Designing a small helical binder for a Capnocytophaga transposase-like protein

The target was a transposase IS4-like domain-containing protein from Capnocytophaga, possibly a single domain of it. Its site was a largely nonpolar surface of helices, bordered by a strand and loops carrying some charged residues.

Target sequence: MSCVQLDGSHTRCRQKGESAGYQARKKAVTTNSIFLCDNKGQMIAMGSPKAGNHNDLYEMEEVLKEILAFLEEAGIEYKGLFLNADAGFDSKSLRDFLESKEIIANIKPNPRNGEQPDVYFDEELYKNRFKIEQANGWLYGYKGLIMRYEYLDVTWIGMLLLGFISKFLKKV

The starting binder had 68 residues and met this site with two helices.

Starting sequence: SFIEEALDYLSQLADYASQFFETRRRLIDNIENVGDEEEAERLMAILDSIRRKMSRTSAKLYHLLENN

Structure prediction before any mutation:
């Protein structure tokens, strides 16, 4: 494993529960679930979800710490990995955090942050994110995951994990 | 062996899935029909433990398969 994708996925909430907030782009109350995938679209780990009214950077260092802890417990080495993320993750503090973990940030520069000539970005490596978006589409095959019916975060996280694990079991 | 280790992780994941749905069922029943706040908190802590075990075991299985 040489490259991973950090991705947020907004799911519409059936009811207003934990980590639910209005997302203007979706015109709905959503939960943003943050996960890490490989280049084949296989989910490796996920962090605690966030209310949809926050941007992708909201508490992202804490989410990444959770994700990296799961990798460590599994014996997955992340030093030297490339991490792809879209422009919603373009922040100096996130790049600094990733650098402190020896992870090579490949985050698409956000035009709103101005010109960043010294920031590393590999467009060809970044294209792997398109393959990951296709992998997330399988969740639509699980009725309970198309919309968030879970009032509590703990049950929502569990349902998402079971969806990803079920997909994983079909490969084994 | 690789196969024995993989089957063990798969067995653990199946057990965790069963525990998750049973514990979730008990929590929903308590919230809707009983209203015992201490039991609800206990069941939520169990669910949090189960989901963390699912995450760890799934990542370990991923690692095993990626190295073979």
């Amino acid at each position: 494993m040489s490259c991973v994708q950090l991705d947020g996925s907004h799911t519409r909430c059936r009811q207003k529960g934990e980590s639910a907030g209005y997302q203007a782009r979706k015109k709905a109350v959503t939960t943003n679930s943050i996960f890490l995938c490989d280049n084949k679209g296989q989910m490796i780990a996920m962090g605690s979800p966030k209310a949809g009214n926050h941007n992708d950077l909201y508490e992202m260092e804490e989410v990444l710490k959770e994700i990296l802890a799961f990798l460590e417990e599994a014996g997955i080495e992340y030093k030297g990995l490339f991490l792809n993320a879209d422009a919603g993750f373009d922040s100096k503090s996130l790049r600094d955090f990733l650098e402190s973990k020896e992870i090579i940030a490949n985050i698409k520069p956000n035009p709103r942050n101005g010109e960043q000539p010294d920031v590393y970005f590999d467009e060809e490596l970044y294209k792997n994110r398109f393959k990951i978006e296709q992998a997330n589409g399988w969740l639509y095959g699980y009725k309970g995951l198309i919309m968030r019916y879970e009032y509590l975060d703990v049950t929502w996280i569990g349902m998402l994990l079971l969806g990803f694990i079920s997909k994983f079991l079909k490969k084994v | 062996s690789f196969i024995e280790e993989a089957l063990d992780y798969l067995s653990q994941l199946a057990d965790y899935a069963s525990q998750f749905f049973e514990t979730r069922r008990r929590l929903i029943d308590n919230i809707e029909n009983v209203g015992d706040e201490e039991e609800a908190e206990r069941l939520m802590a169990i669910l949090d433990s189960i989901r963390r075990k699912m995450s760890r075991t799934s990542a370990k299985l991923y690692h095993l398969l990626e190295n073979n």

All structures and outcomes were computed rather than measured, so every effect on binding is a prediction. Each design altered the incumbent, the best binder up to that point. Residues belong to the binder unless assigned to the target.

In the first design, Arg52Met and Met54Phe, both in helix 2, were predicted to render the binder far less sticky toward the target. Arg52 had rested on target Phe70, but methionine found no lasting partner. Phe54 touched target Leu161, Leu162 and Ile165 as before, while Ser58 lost target Ile165. A rigid ring may have fitted poorly, though either change could have been responsible.

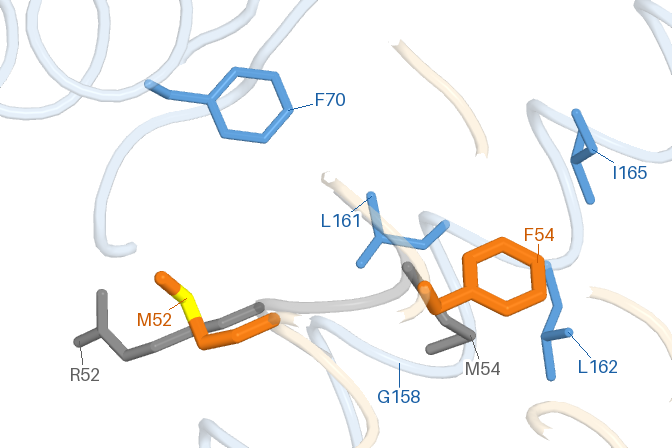
Met54Phe and Arg52Met near target Phe70, Leu161, Leu162 and Ile165, with old side chains gray, new ones orange and target residues blue. Only one of the repeated predictions is pictured each time, with dashes for its possible hydrogen bonds; only those that persist from model to model count as bonds in the text.

The Leu13Trp variant showed much poorer predicted binding. Leucine, in helix 1, had touched target Ile165, and tryptophan also reached target Leu161 and Leu162. However, Phe20 and Met54 both lost target Leu162, suggesting that the bulky indole displaced its neighbors.

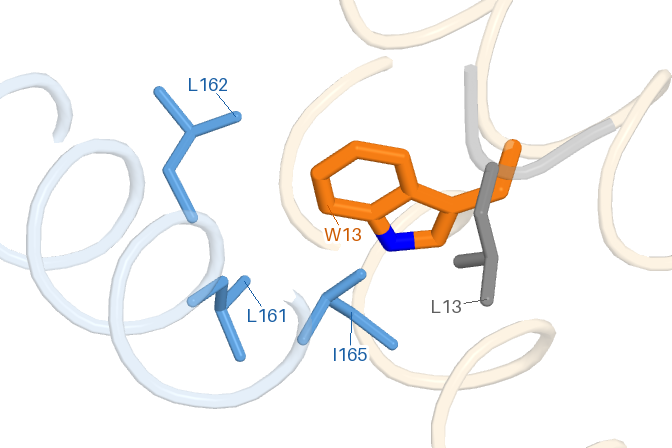
Leu13Trp with target Leu161, Leu162 and Ile165.

Relative to the incumbent, Leu47Phe with Leu61Gln made a far poorer binder in the model. These helix 2 leucines had covered target Val154 and Phe168, respectively. The variant could not be placed reliably on the target, so its contacts offered no explanation.

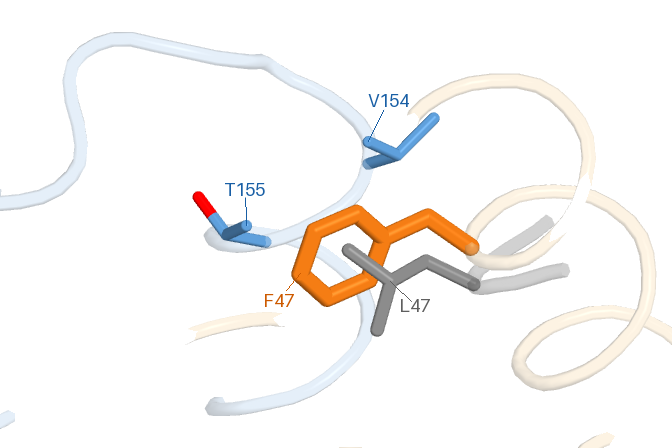
Leu47Phe with target Val154 and Thr155.

Together, Leu47Lys and Leu65Tyr left the binder much less sticky by prediction. The leucines had lain against target Val154 and Phe168, and again no trustworthy complex emerged. A charge beside valine could have been costly, as could a larger ring near the end of helix 2.

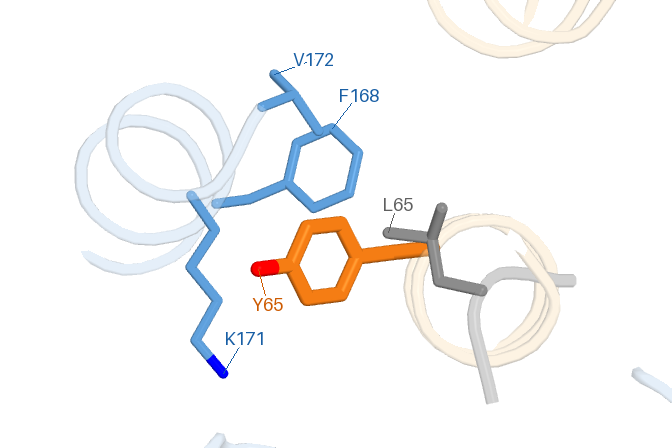
Leu65Tyr with target Phe168, Lys171 and Val172.

The Tyr62Met variant had poorer computed binding. The helix 2 tyrosine had nestled among target Met1, Asp38, Gln42, Ile44, Ile76 and Phe168, hydrogen bonding to Asp38. Methionine retained only Phe168, and His63 lost its hydrogen bond to the backbone of target Gly75. The broad ring and its hydroxyl apparently both suited this partly polar spot.

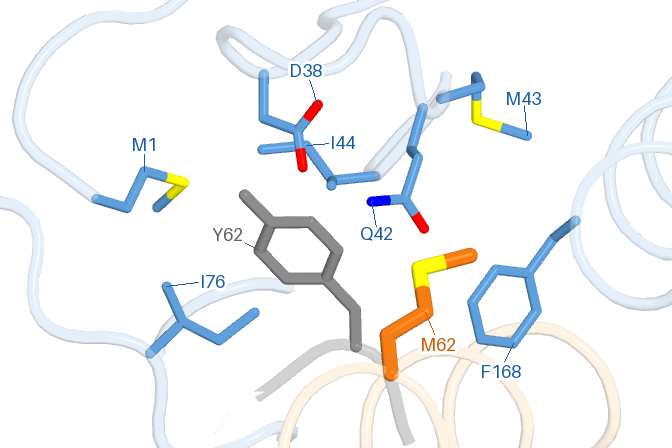
Tyr62Met with target Met1, Asp38, Gln42, Ile44, Ile76 and Phe168.

Compared with the incumbent, Ala17Tyr plus Lys60Glu gave a far weaker predicted binder. In helix 1, tyrosine pressed on target Leu162, which alanine had only grazed. Glu60 kept the contact with target Ala74, but Arg56 no longer lay against target Phe70 and Glu73. Crowding at position 17 or added negative charge near target Glu73 could have contributed.

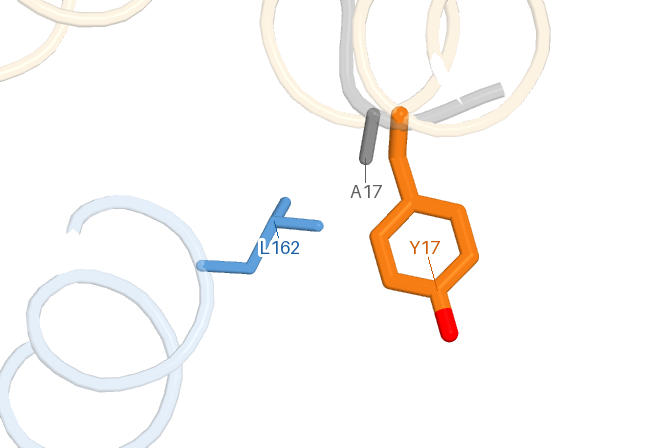
Ala17Tyr with target Leu162.

On its own, Lys60Val made the modelled binder less sticky. Valine still touched target Ala74, but Arg56, a turn away in helix 2, lost its salt bridge to target Glu73. Both replacements of Lys60 had thus accompanied a disturbance of Arg56, hinting that lysine helped maintain this charged edge.

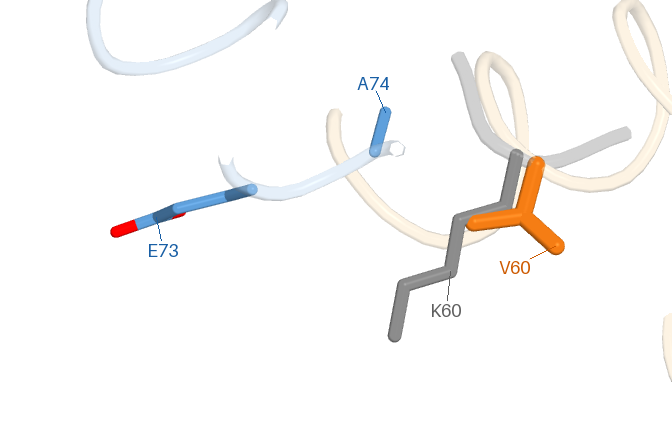
Lys60Val with target Glu73 and Ala74.

The Arg51Met variant showed far poorer binding in the calculation. Arginine, in helix 2, had leaned on target Ile157. Methionine added target Val154 and Gly158, while Met44 lost target Leu152. These shifts did not readily explain so large a decline.

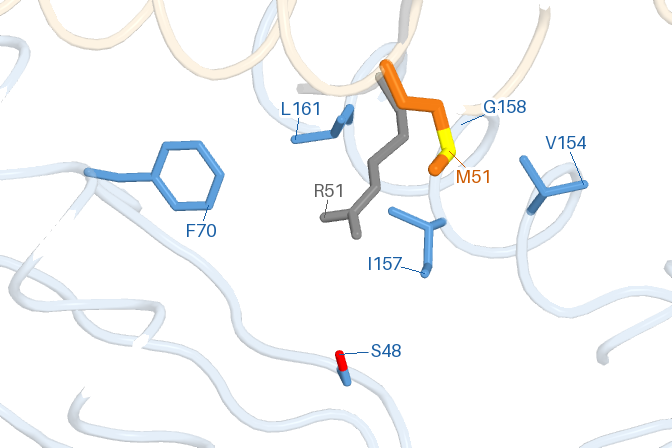
Arg51Met with target Val154, Ile157 and Gly158.

Against the incumbent, Leu47Gln with Ser55Asp was predicted to be a much worse binder. The original residues had met target Val154 and Phe70, respectively, and the variant had no dependable placement. Both changes increased polarity opposite nonpolar groups, which probably made shedding water more costly.

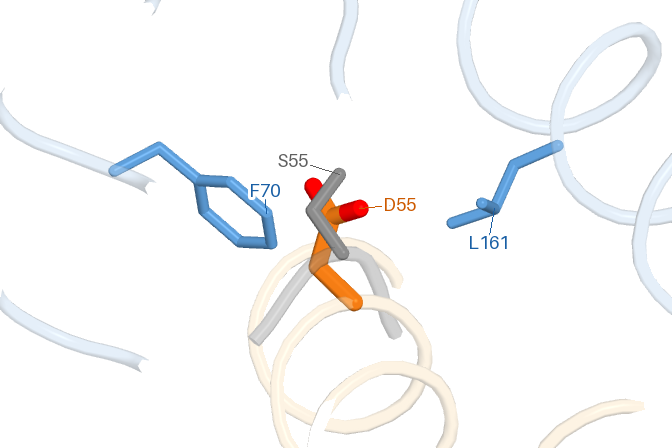
Ser55Asp with target Phe70 and Leu161.

In the next design, Ser58Asp sharply reduced the predicted stickiness. The helix 2 serine had sat against target Ile165. No reliable complex was obtained, plausibly because a carboxylate would have been buried against nonpolar side chains.

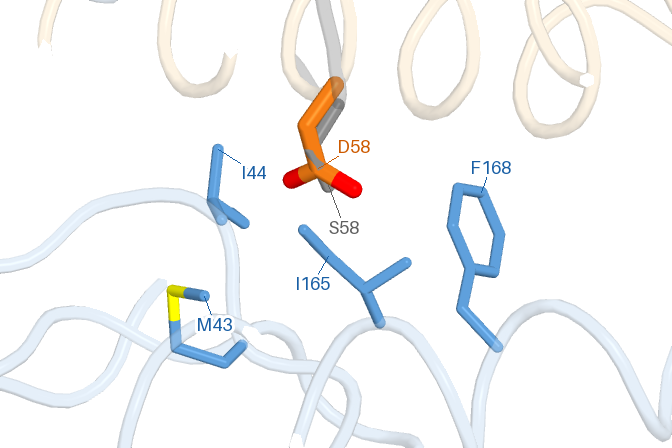
Ser58Asp, overlaid on the incumbent's pose, with target Met43, Ile44, Ile165 and Phe168.

The variant with Ile31Ala and Ala59Val showed better predicted binding and became the incumbent. Position 31, in helix 1, had no persistent target contact before or after. In helix 2, Ala59 had only brushed the target, whereas valine settled against target Phe70, Leu71 and Ala74. Filling this nonpolar hollow was a likely benefit, although the changes were not tested apart. Glu66 also gained a salt bridge to target Lys40, but that had appeared in weaker designs too.

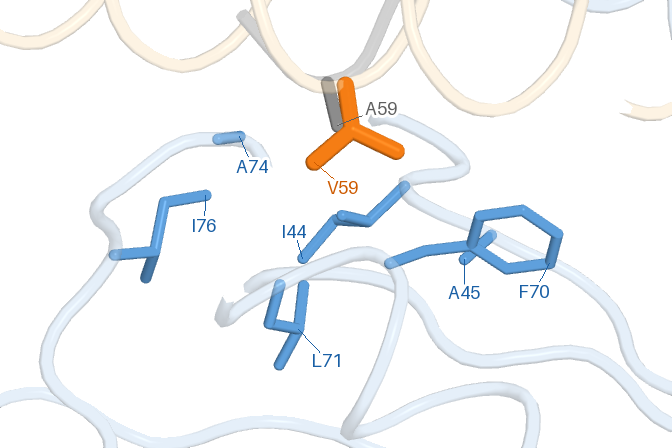
Ala59Val with target Ile44, Phe70, Leu71, Ala74 and Ile76.

Relative to this incumbent, Ser58Trp made a better predicted binder and was carried forward. Serine now only skimmed target Ile165 and Phe168. Tryptophan lay against both, reached target Gln42 and hydrogen bonded to the backbone of target Ile44, while Tyr62 gave up target Phe168. The indole seemed to supply what aspartate could not: a broad nonpolar face with a hydrogen bond donor.

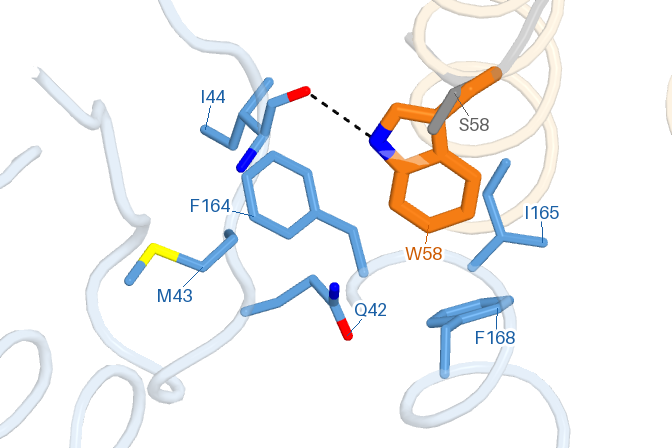
Ser58Trp with target Gln42, Ile44, Phe164, Ile165 and Phe168.

Leu10Asp and Met54Gln together left the modelled binder about as sticky as before, and the incumbent stayed. Position 10, in helix 1, only grazed target Leu169 with either residue. Glutamine loosened the contact that methionine had made with target Leu161 and Leu162. Either that packing mattered little or the changes offset each other.

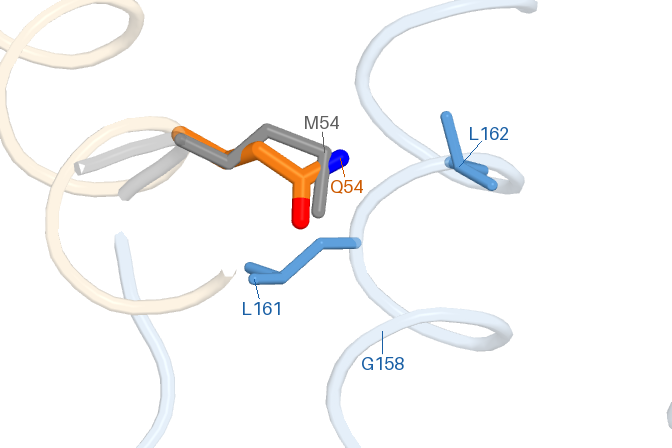
Met54Gln with target Gly158, Leu161 and Leu162.

The Trp58Ala and His63Tyr variant showed much poorer computed binding. Alanine kept only target Ile165, giving up the wider packing and the backbone hydrogen bond. Tyr63 still touched target Gly75 and Ile76 but lacked histidine's hydrogen bond to Gly75. Leu61 and Tyr62 regained target Phe168, apparently too little to compensate.

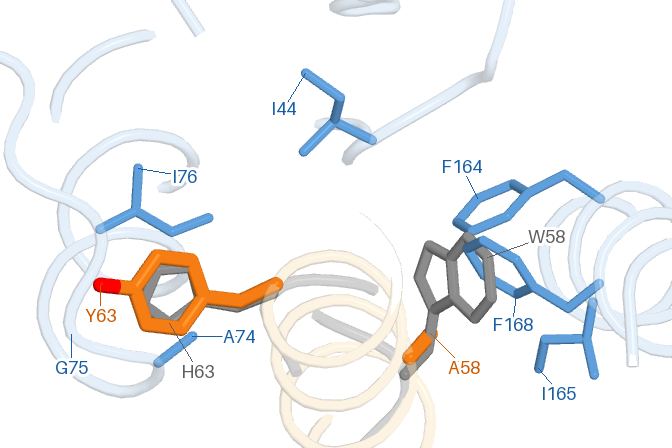
Trp58Ala and His63Tyr with target Ile44, Gly75, Ile76, Ile165 and Phe168.

Beside the incumbent, Phe21Leu with Asp48Asn was a poorer predicted binder. The smaller Leu21, in helix 1, kept target Leu162 but lost target Met159, as did neighboring Phe20. Asn48, in helix 2, drew closer to target Val154 than aspartate had. The lost aromatic cover was the likelier cause, though it was not isolated.

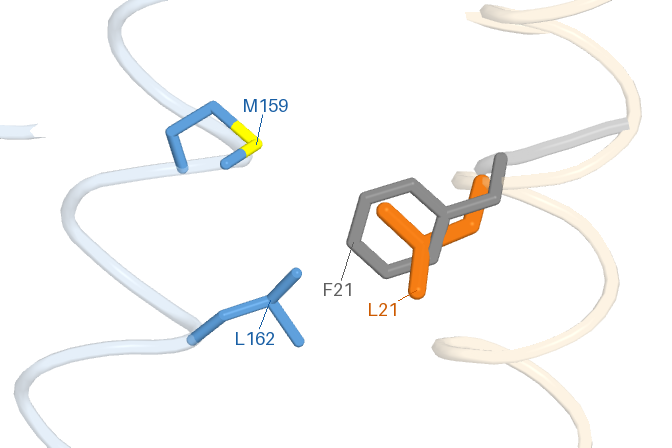
Phe21Leu with target Met159 and Leu162.

Ala17Leu and Phe20Asn rendered the binder less sticky in the prediction. Leu17 reached target Gly158 and Leu162, but Asn20 held none of phenylalanine's contacts with target Thr155, Gly158, Met159 and Leu162. Phe21 shifted to target Val154 and Thr155, and Arg24 lost its salt bridge to target Glu150. Helix 1 appeared to have slipped.

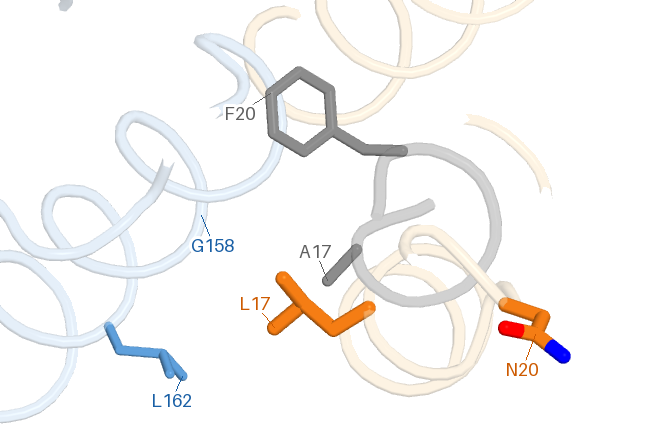
Phe20Asn and Ala17Leu with target Gly158 and Leu162, the old binder overlaid on the new pose.

The variant with Leu10Glu and Asn67Ser showed better modelled binding and became the incumbent. Glu10 rested on target Leu169, which leucine had by then only brushed. Its extra methylene may have given it reach that aspartate lacked. Position 67, at the end of helix 2, had no lasting target contact with either residue. The contacts explained little of the gain, and neither change could be credited alone.

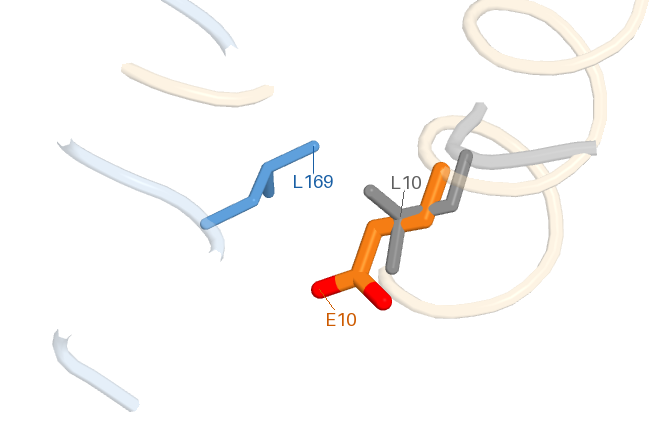
Leu10Glu with target Leu169.

Relative to that incumbent, Val59Arg with His63Ser made a far poorer predicted binder, with no credible placement on the target. Val59 had fitted against target Phe70, Leu71 and Ala74, and His63 had bonded to the backbone of target Gly75. A long, charged arginine probably suited the hollow badly, and serine may have been too short to keep the bond.

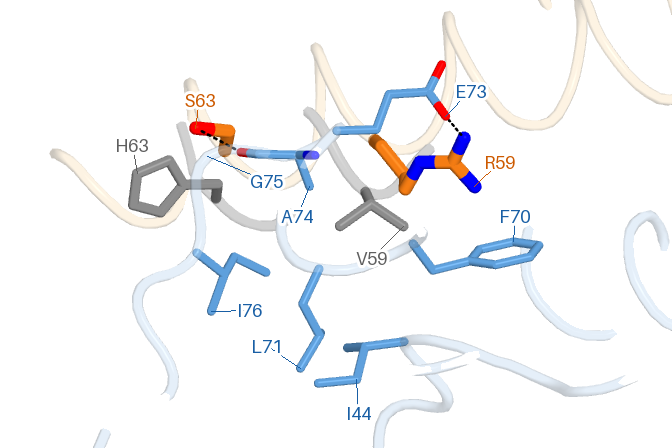
Val59Arg and His63Ser with target Phe70, Leu71, Ala74, Gly75 and Ile76.

The best design overall therefore carried Leu10Glu, Ile31Ala, Ser58Trp, Ala59Val and Asn67Ser. It was predicted to bind far better than the starting design, with a confidently modelled interface.

Final sequence: SFIEEALDYESQLADYASQFFETRRRLIDNAENVGDEEEAERLMAILDSIRRKMSRTWVKLYHLLESN

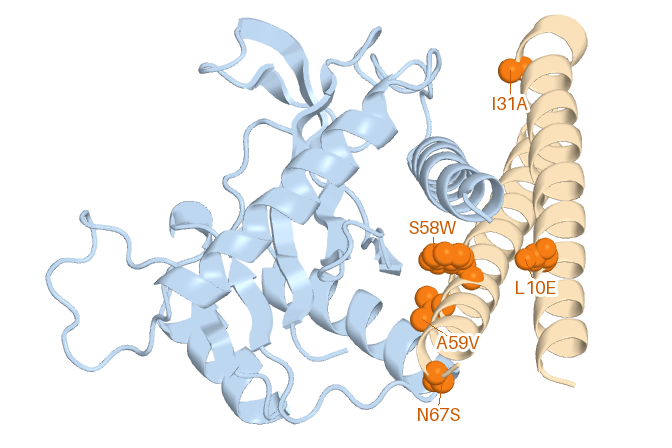
The final complex, with the target pale blue, the binder pale orange and side chains that differ from the start as orange spheres.

The predictions favored a nonpolar interface with well-placed hydrogen bonds at its border. In helix 2, they favored tryptophan at 58 against target Ile165, Phe168 and the Ile44 backbone, and tyrosine at 62 reaching target Asp38. Arg51 and Lys60 were each preferred to a nonpolar replacement, and Arg56 paired with target Glu73. Evidence from paired changes supported a compact nonpolar residue at 59, histidine at 63, leucine at 47, and phenylalanines at 20 and 21 over target Met159 and Leu162. Position 10 accepted an acidic residue.

The predictions disfavored burying charge at 58 and probably at 59, shrinking the aromatic residues, and adding bulk at 13 or perhaps 17. Larger side chains were favored where the target left room, whereas new contacts gained at a neighbor's expense often came with weaker predicted binding.